# Nanobody substitutions against a Flavobacteriales DUF1573 domain-containing protein

Target, the DUF1573 domain-containing protein: MNKNLLILIFLVCSAYSKGQNSAFITFDSLTINYGKILQGEDGTVDFKFTNTGDRDLKINRVRSSCGCTIPKKPDSLIAPGVSDLIKVKYDTERIGIINKTIIVNSNAANGTVILKITGEILDPENIKEIKEDI

Starting nanobody, numbered sequentially along the chain: QVQLQESGGGLVQAGGSLRLSCAASGTISSNALMGWYRQAPGKEREFVAAIYRSGSTKYADSVKGRFTISRDNAKNTVYLQMNSLKPEDTAVYYCAVIQRNLRLLTLLEYWGQGTQVTVSS

A model of the two together, with the target as the first chain:
């Protein structure tokens, strides 16, 4: 057996198995756009994430910029390769532009992740405008 | 596609009552808003009342306390009970269904042909 081949195999295995020794949180998307929705519609969206590290992931804290945006996190540990959701509910009684941030703090190597929701809540009274043909 | 058919318009004396009906056919979203708008001669179309599938309602200030919107979800029909009518309520009344276009993230608006309401003094 060639010693140089055994050393090369060991070095390749070591490089291939380079662990992060950490959790890592990877979201499918950092931004969810509601688009145009009517006042009073359901404002719940899901931010799907996966633990792409090699240690258990814990979501420590999730906060938003105002009480109009209510996040909900999983409380249990998320094993490597497992996915879960951060649910976000926006108060769709609030007419106007949605442009809010959600801050996700975890034990992951990438620590703090910023999520965003965008869109517009429309008032039925403002839909009354009709373009006239000229 | 959604098709709308209004009925119940007509001529009534001031202080009188009318009940408008609008039957919707076609595919209607579970979150669609149904409502009534009106347009008087020489004016822009204005909001009158709306009702969500949940039963929640919204009224223009000019009609609060006089008009009542209701909905029969099984029949996809919306009603507008108009009491204590005034000459200022004279207009063409349009039924509307407004729902999301989830593909384009915009709204789809469906309108009826309108029904004339005339309130004489």
């Amino acid at each position: 057996m060639n010693k140089n081949l055994l050393i090369l195999i060991f070095l390749v295995c070591s490089a291939y198995s380079k662990g992060q020794n950490s959790a890592f949180i990877t979201f499918d998307s950092l931004t969810i756009n509601y688009g145009k929705i009517l006042q009073g519609e359901d404002g719940t969206v899901d931010f799907k994430f996966t633990n792409t590290g090699d240690r258990d992931l814990k979501i420590n804290r999730v906060r938003s910029s105002c009480g109009c945006t209510i996040p909900k996190k999983p409380d249990s540990l998320i094993a490597p390769g497992v996915s879960d959701l951060i649910k976000v509910k926006y108060d769709t009684e609030r007419i106007g532009i949605i442009n809010k941030t959600i801050i996700v703090n975890s034990n992951a190597a990438n620590g703090t992740v910023i999520l965003k929701i965008t869109g517009e809540i429309l008032d039925p009274e403002n839909i009354k405008e009709i373009k006239e043909d000229i | 596609q959604v098709q709308l058919q209004e009925s119940g318009g007509g001529l009534v004396q001031a202080g009188g009552s009318l009940r408008l009906s609008c039957a919707a056919s076609g595919t209607i979203s579970s979150n669609a808003l149904m409502g009534w708008y009106r347009q008087a001669p020489g004016k822009e179309r204005e909001f009158v009342a709306a009702i969500y599938r949940s039963g929640s309602t919204k009224y223009a200030d000019s009609v609060k306390g006089r008009f009542t919107i209701s909905r029969d979800n099984a029949k996809n029909t919306v009603y507008l009970q108009m009491n204590s009518l005034k000459p200022e309520d004279t207009a063409v009344y349009y039924c509307a269904v407004i729902q999301r276009n989830l593909r384009l993230l915009t709204l789809l608006e469906y309108w009826g042909q309108g029904t004339q309401v005339t309130v004489s003094s």

All structures and binding effects described here were computed, not measured.

## The loops facing target Q39 and E41

Here's the deal with the first design, N31L plus R100H: it was predicted to bind better than the starting nanobody. In CDR3, R100 had hydrogen-bonded to the target's Y34 backbone and rested against I37 and E41. The shorter histidine kept I37 and hydrogen-bonded to E41, while CDR1 position 31 only grazed E41 before and after. Elsewhere, binder Y52 gained contact with E41, L33 lost target P124, and K58 lost its packing and salt bridge with target E125. Neither substitution could be credited alone, and both went into the parent, the best design so far.

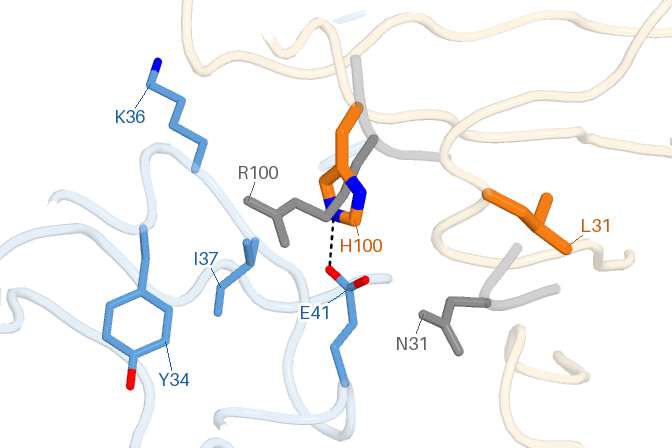
R100H and N31L near target Y34, K36, I37 and E41, with old side chains gray, new ones orange and target residues blue. Throughout, dashed lines are the polar contacts of just the one model drawn; the text goes by what most predictions agree on, which may be fewer bonds.

Y52N in CDR2 was likely very detrimental to binding relative to the parent. The tyrosine had covered target Q39, G40 and E41 and hydrogen-bonded to the Q39 backbone. With asparagine, no reliable binding arrangement emerged, perhaps because it offered neither the ring's reach nor its surface.

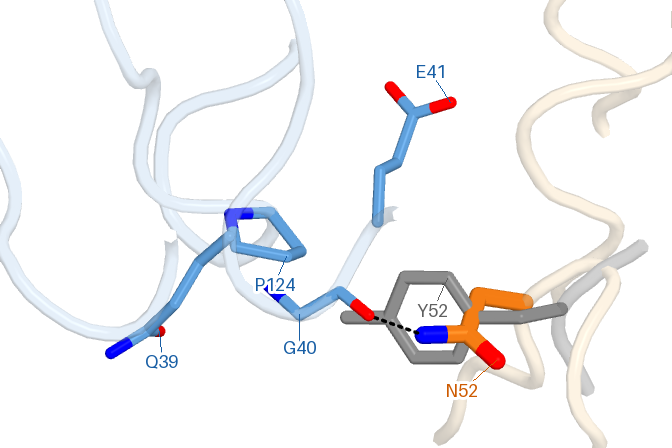
Y52N with target Q39, G40, E41 and P124.

For K58N, also in CDR2, predicted binding deteriorated sharply. The parent's lysine had hydrogen-bonded to target Q39 and leaned on P124, whereas the variant could not be placed with confidence. Asparagine can hydrogen-bond too, but it was probably too short to serve both sites.

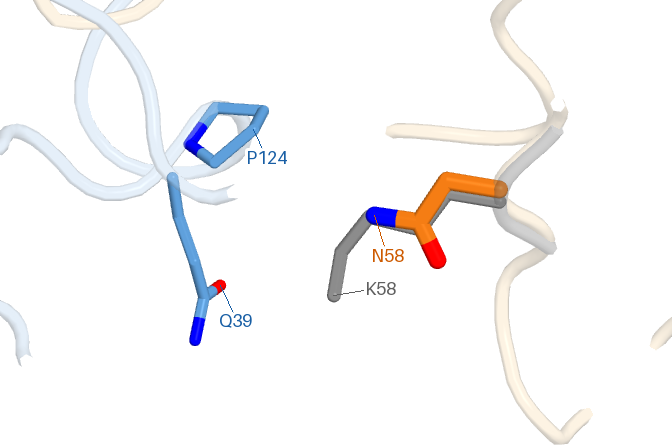
K58N laid onto the earlier design's pose, with target Q39 and P124.

The binder bearing A32R and H100I was predicted to engage the target far less tightly than the parent, and its position was uncertain. CDR1's A32 had only brushed target L38 and E41, so arginine may have crowded that spot. Isoleucine at 100 could not reproduce histidine's side-chain hydrogen bond to E41. Either change could have been responsible, and the parent stayed as it was.

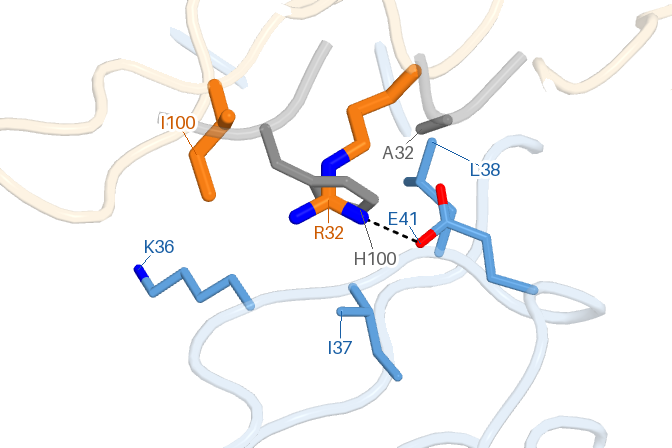
A32R and H100I with target K36, I37, L38 and E41.

## Around target L38

Variant L107I behaved as a weaker binder in the prediction. This CDR3 leucine had lain against target K36 and L38, and isoleucine kept K36 but traded L38 for L122. New contacts from binder K58 to target E125 and binder L108 to target E132 did not make up the difference. The two side chains are isomers, so the earlier branch point of isoleucine probably fitted less well.

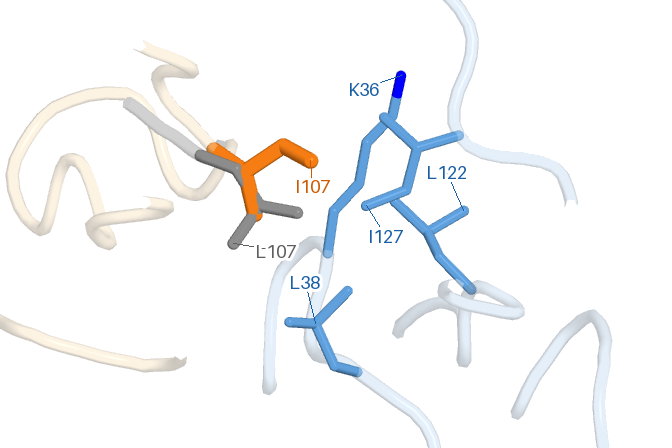
L107I with target K36, L38, L122 and I127.

L33V in CDR1 was computed to be a strongly affinity-reducing change. The leucine had also touched target L38, and the valine design yielded no dependable complex. Valine is hydrophobic too, but being a carbon shorter, it may have failed to reach L38. Neither of these substitutions was kept.

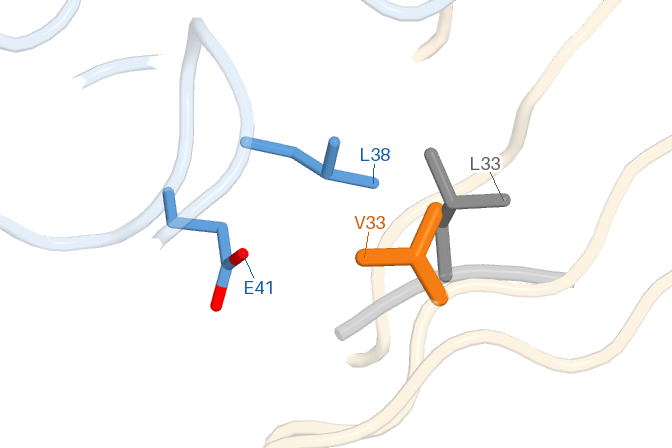
L33V with target L38 and E41.

## The target's C-terminal helix and neighboring surface

With E109T in CDR3, the deal was this: it was predicted to bind better than the parent. Glutamate had sat against target I127, whereas threonine hydrogen-bonded to the backbone of I130 in the same helix. Binder framework residues Y37 and R45 gained contacts with I130 and I127, respectively, and binder K58 met target E125 again. A small, neutral hydroxyl side chain plausibly suited this hydrophobic helix face and its acidic surroundings better than a carboxylate. E109T joined the parent.

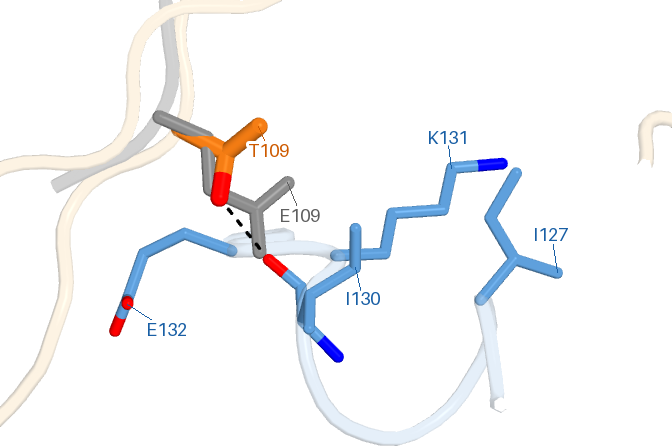
E109T with target I127, I130, K131 and E132.

K58N, made on this new parent, was likely very harmful to binding. Here the lysine had formed a salt bridge with target E125, as well as contacting P124 and hydrogen-bonding to Q39. Asparagine removed both length and charge, and again no trustworthy arrangement was found.

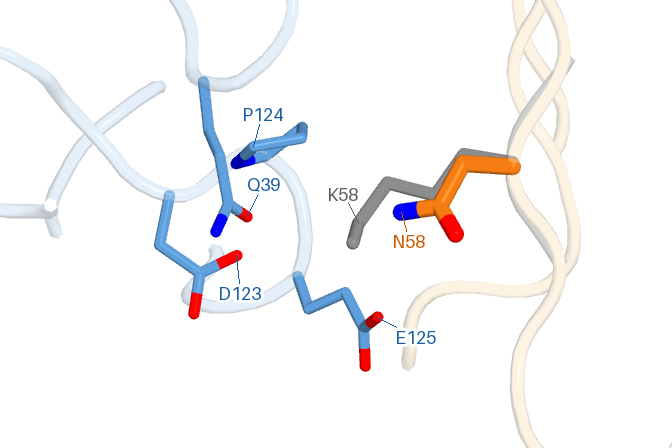
K58N laid onto the earlier design's pose, with target Q39, D123, P124 and E125.

For L107I on the same parent, predicted binding fell steeply. The isoleucine left both target K36 and L38 and settled against L122, I127 and I130. Both L107I designs had lost the L38 contact, suggesting that other hydrophobic partners were poor replacements for it.

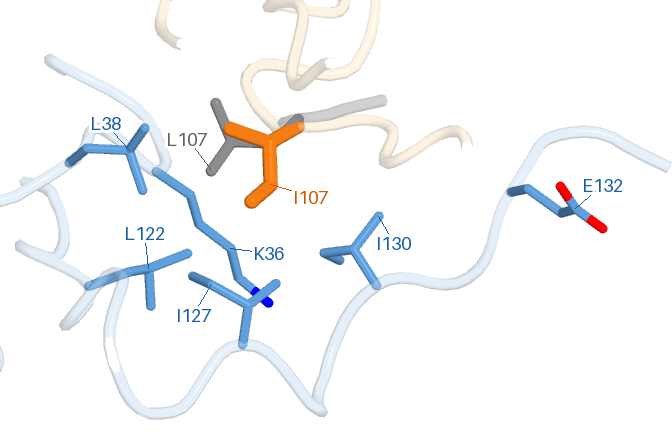
L107I with target K36, L38, L122, I127, I130 and E132.

The binder bearing Y52N alongside T109 was expected to hold the target much less tightly than the parent. Asparagine lost the Q39 backbone hydrogen bond and the packing on Q39 and E41, and merely skimmed target G40. The nanobody shifted: its K58 gained a salt bridge with target D123, but its Y37 and I98 lost I130, and its R45 lost I127. The tyrosine therefore seemed to help position the whole binder. The parent remained unchanged.

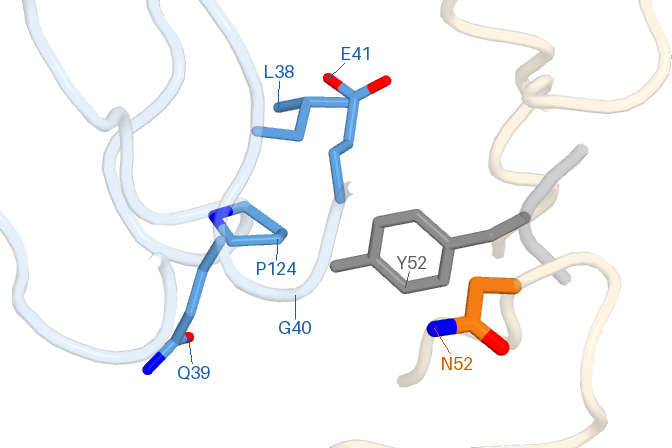
Y52N with target L38, Q39, G40, E41 and P124.

## CDR3 along target N33 to L38

The variant combining L31N and L105P behaved as a severely compromised binder in the prediction, with no convincing placement on the target. L31 had made no steady contact, while CDR3's L105 had lain against target N33 and formed a backbone-to-backbone hydrogen bond with K36. Proline may have strained this pairing with the target strand, although the reversion at 31 could also have contributed.

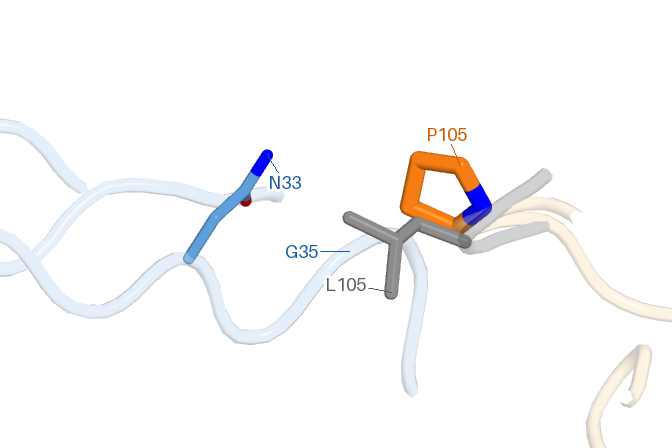
L105P with target N33 and G35.

K58N with L105P was predicted to reduce affinity greatly, and again the complex was poorly defined. The pair altered both the binder's link to target Q39, P124 and E125 and its contact with N33 and K36. Since K58N alone had already caused a large predicted loss, this said little about the proline.

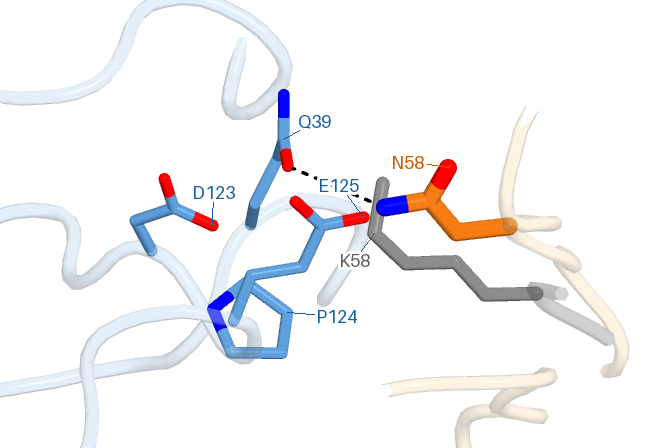
K58N with target Q39, D123, P124 and E125.

As for L107K, it was predicted to bind far worse than the parent, with no reliable fit to the target. A charged side chain replaced the leucine that had rested on target K36 and L38. Repulsion from K36 and the cost of burying a charge beside L38 were both plausible causes.

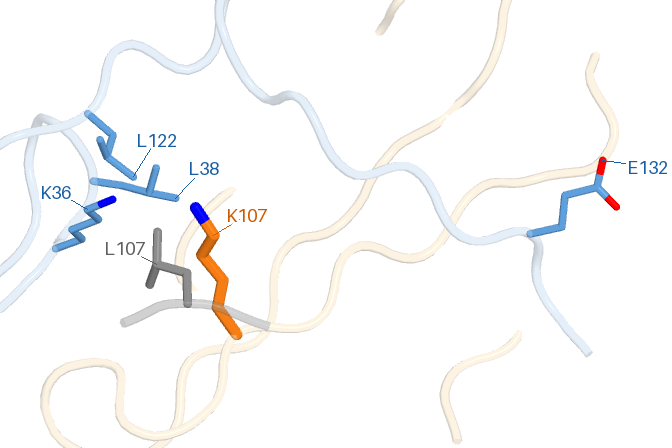
L107K with target K36, L38, L122 and E132.

S56T with L105P was likely detrimental to binding relative to the parent. CDR2 position 56 made no steady target contact as serine or threonine. P105 lost the packing on target N33 but kept the backbone hydrogen bond with K36, presumably through its carbonyl, since proline has no backbone NH. Proline could thus be accommodated, and the lost N33 contact may have been the cost, though L105P was never tested alone. None of these designs replaced the parent.

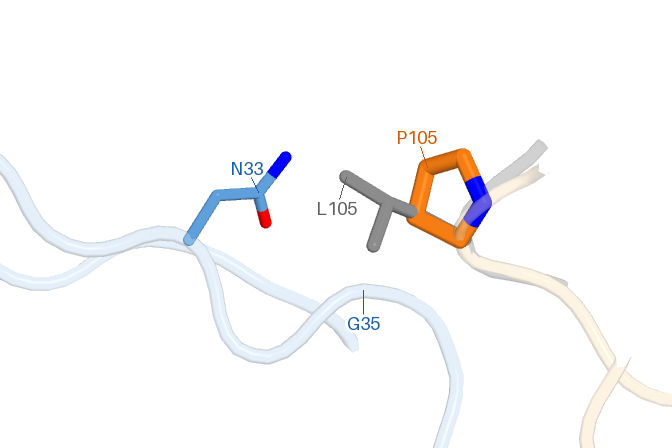
L105P with target N33 and G35.

## The target's Q39 loop and C-terminal tail

For Y52F, predicted binding deteriorated relative to the parent. Phenylalanine covered target Q39, G40 and E41 but, lacking the hydroxyl, lost the hydrogen bond to the Q39 backbone. Added contacts from binder Y37 to target I127 and binder L105 to target G35 did not compensate. The loss was milder than with asparagine, suggesting that ring and hydroxyl each contributed, and the tyrosine stayed.

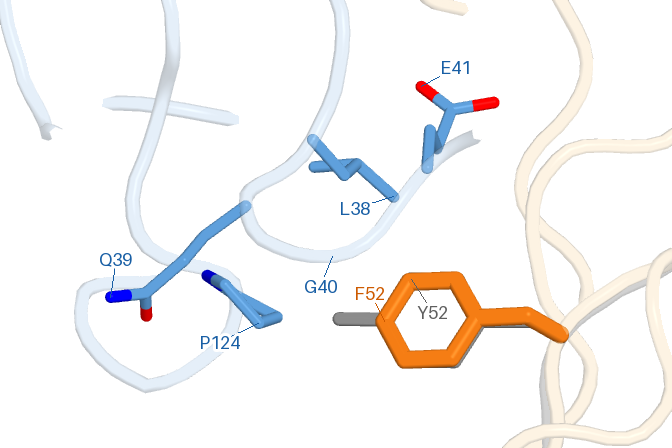
Y52F with target L38, Q39, G40, E41 and P124.

The binder bearing L108I in CDR3 was predicted to engage the target more tightly than the parent. Leucine had scarcely reached target E132, whereas isoleucine nestled against I134 at the end of the chain. That hydrophobic pairing may have outweighed the loss of binder K58's hydrogen bond to target Q39. L108I was carried forward.

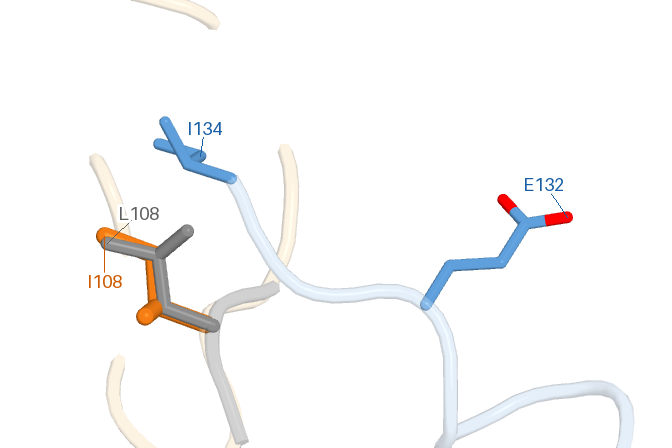
L108I with target E132 and I134.

## What this target wants from a binder

The best design overall carried N31L, R100H, L108I and E109T. It was predicted to bind far better than the starting nanobody, with moderate confidence in the modelled interface.

Its sequence: QVQLQESGGGLVQAGGSLRLSCAASGTISSLALMGWYRQAPGKEREFVAAIYRSGSTKYADSVKGRFTISRDNAKNTVYLQMNSLKPEDTAVYYCAVIQHNLRLLTLITYWGQGTQVTVSS

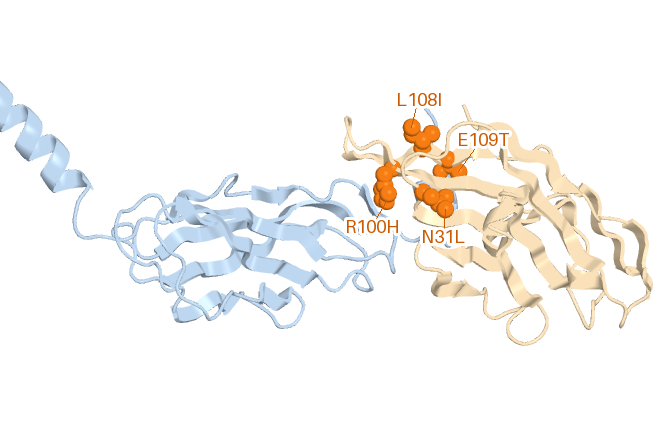
The whole final complex, with the target pale blue, the binder pale orange and side chains that differ from the start as orange spheres.

The predictions favored hydrophobic cover for target L38, supplied by binder L33, I98 and L107, with leucine preferred at 33 and 107. In CDR2, they favored tyrosine at 52, with its ring over target Q39 to E41 and its hydrogen bond to the Q39 backbone. They also favored a long, positive lysine at 58, beside target P124 and E125.

In CDR3, the favored design had H100 hydrogen-bonding to target E41, although histidine's benefit was never separated from that of L31. Binder L105 met target N33 and the K36 backbone. Toward the target's C-terminus, the predictions preferred a small hydroxyl side chain at 109 for the I130 backbone and isoleucine at 108 for I134. Binder framework residues Y37, R45, F47 and W111 completed the contact with target P124, E125, I127 and I130, but were never varied.

The predictions argued against shortening binder residues 33, 52 or 58, dropping the hydroxyl at 52, or placing isoleucine or lysine at 107. Proline at 105 and the A32R/H100I pair were also disfavored, on evidence from combined substitutions only.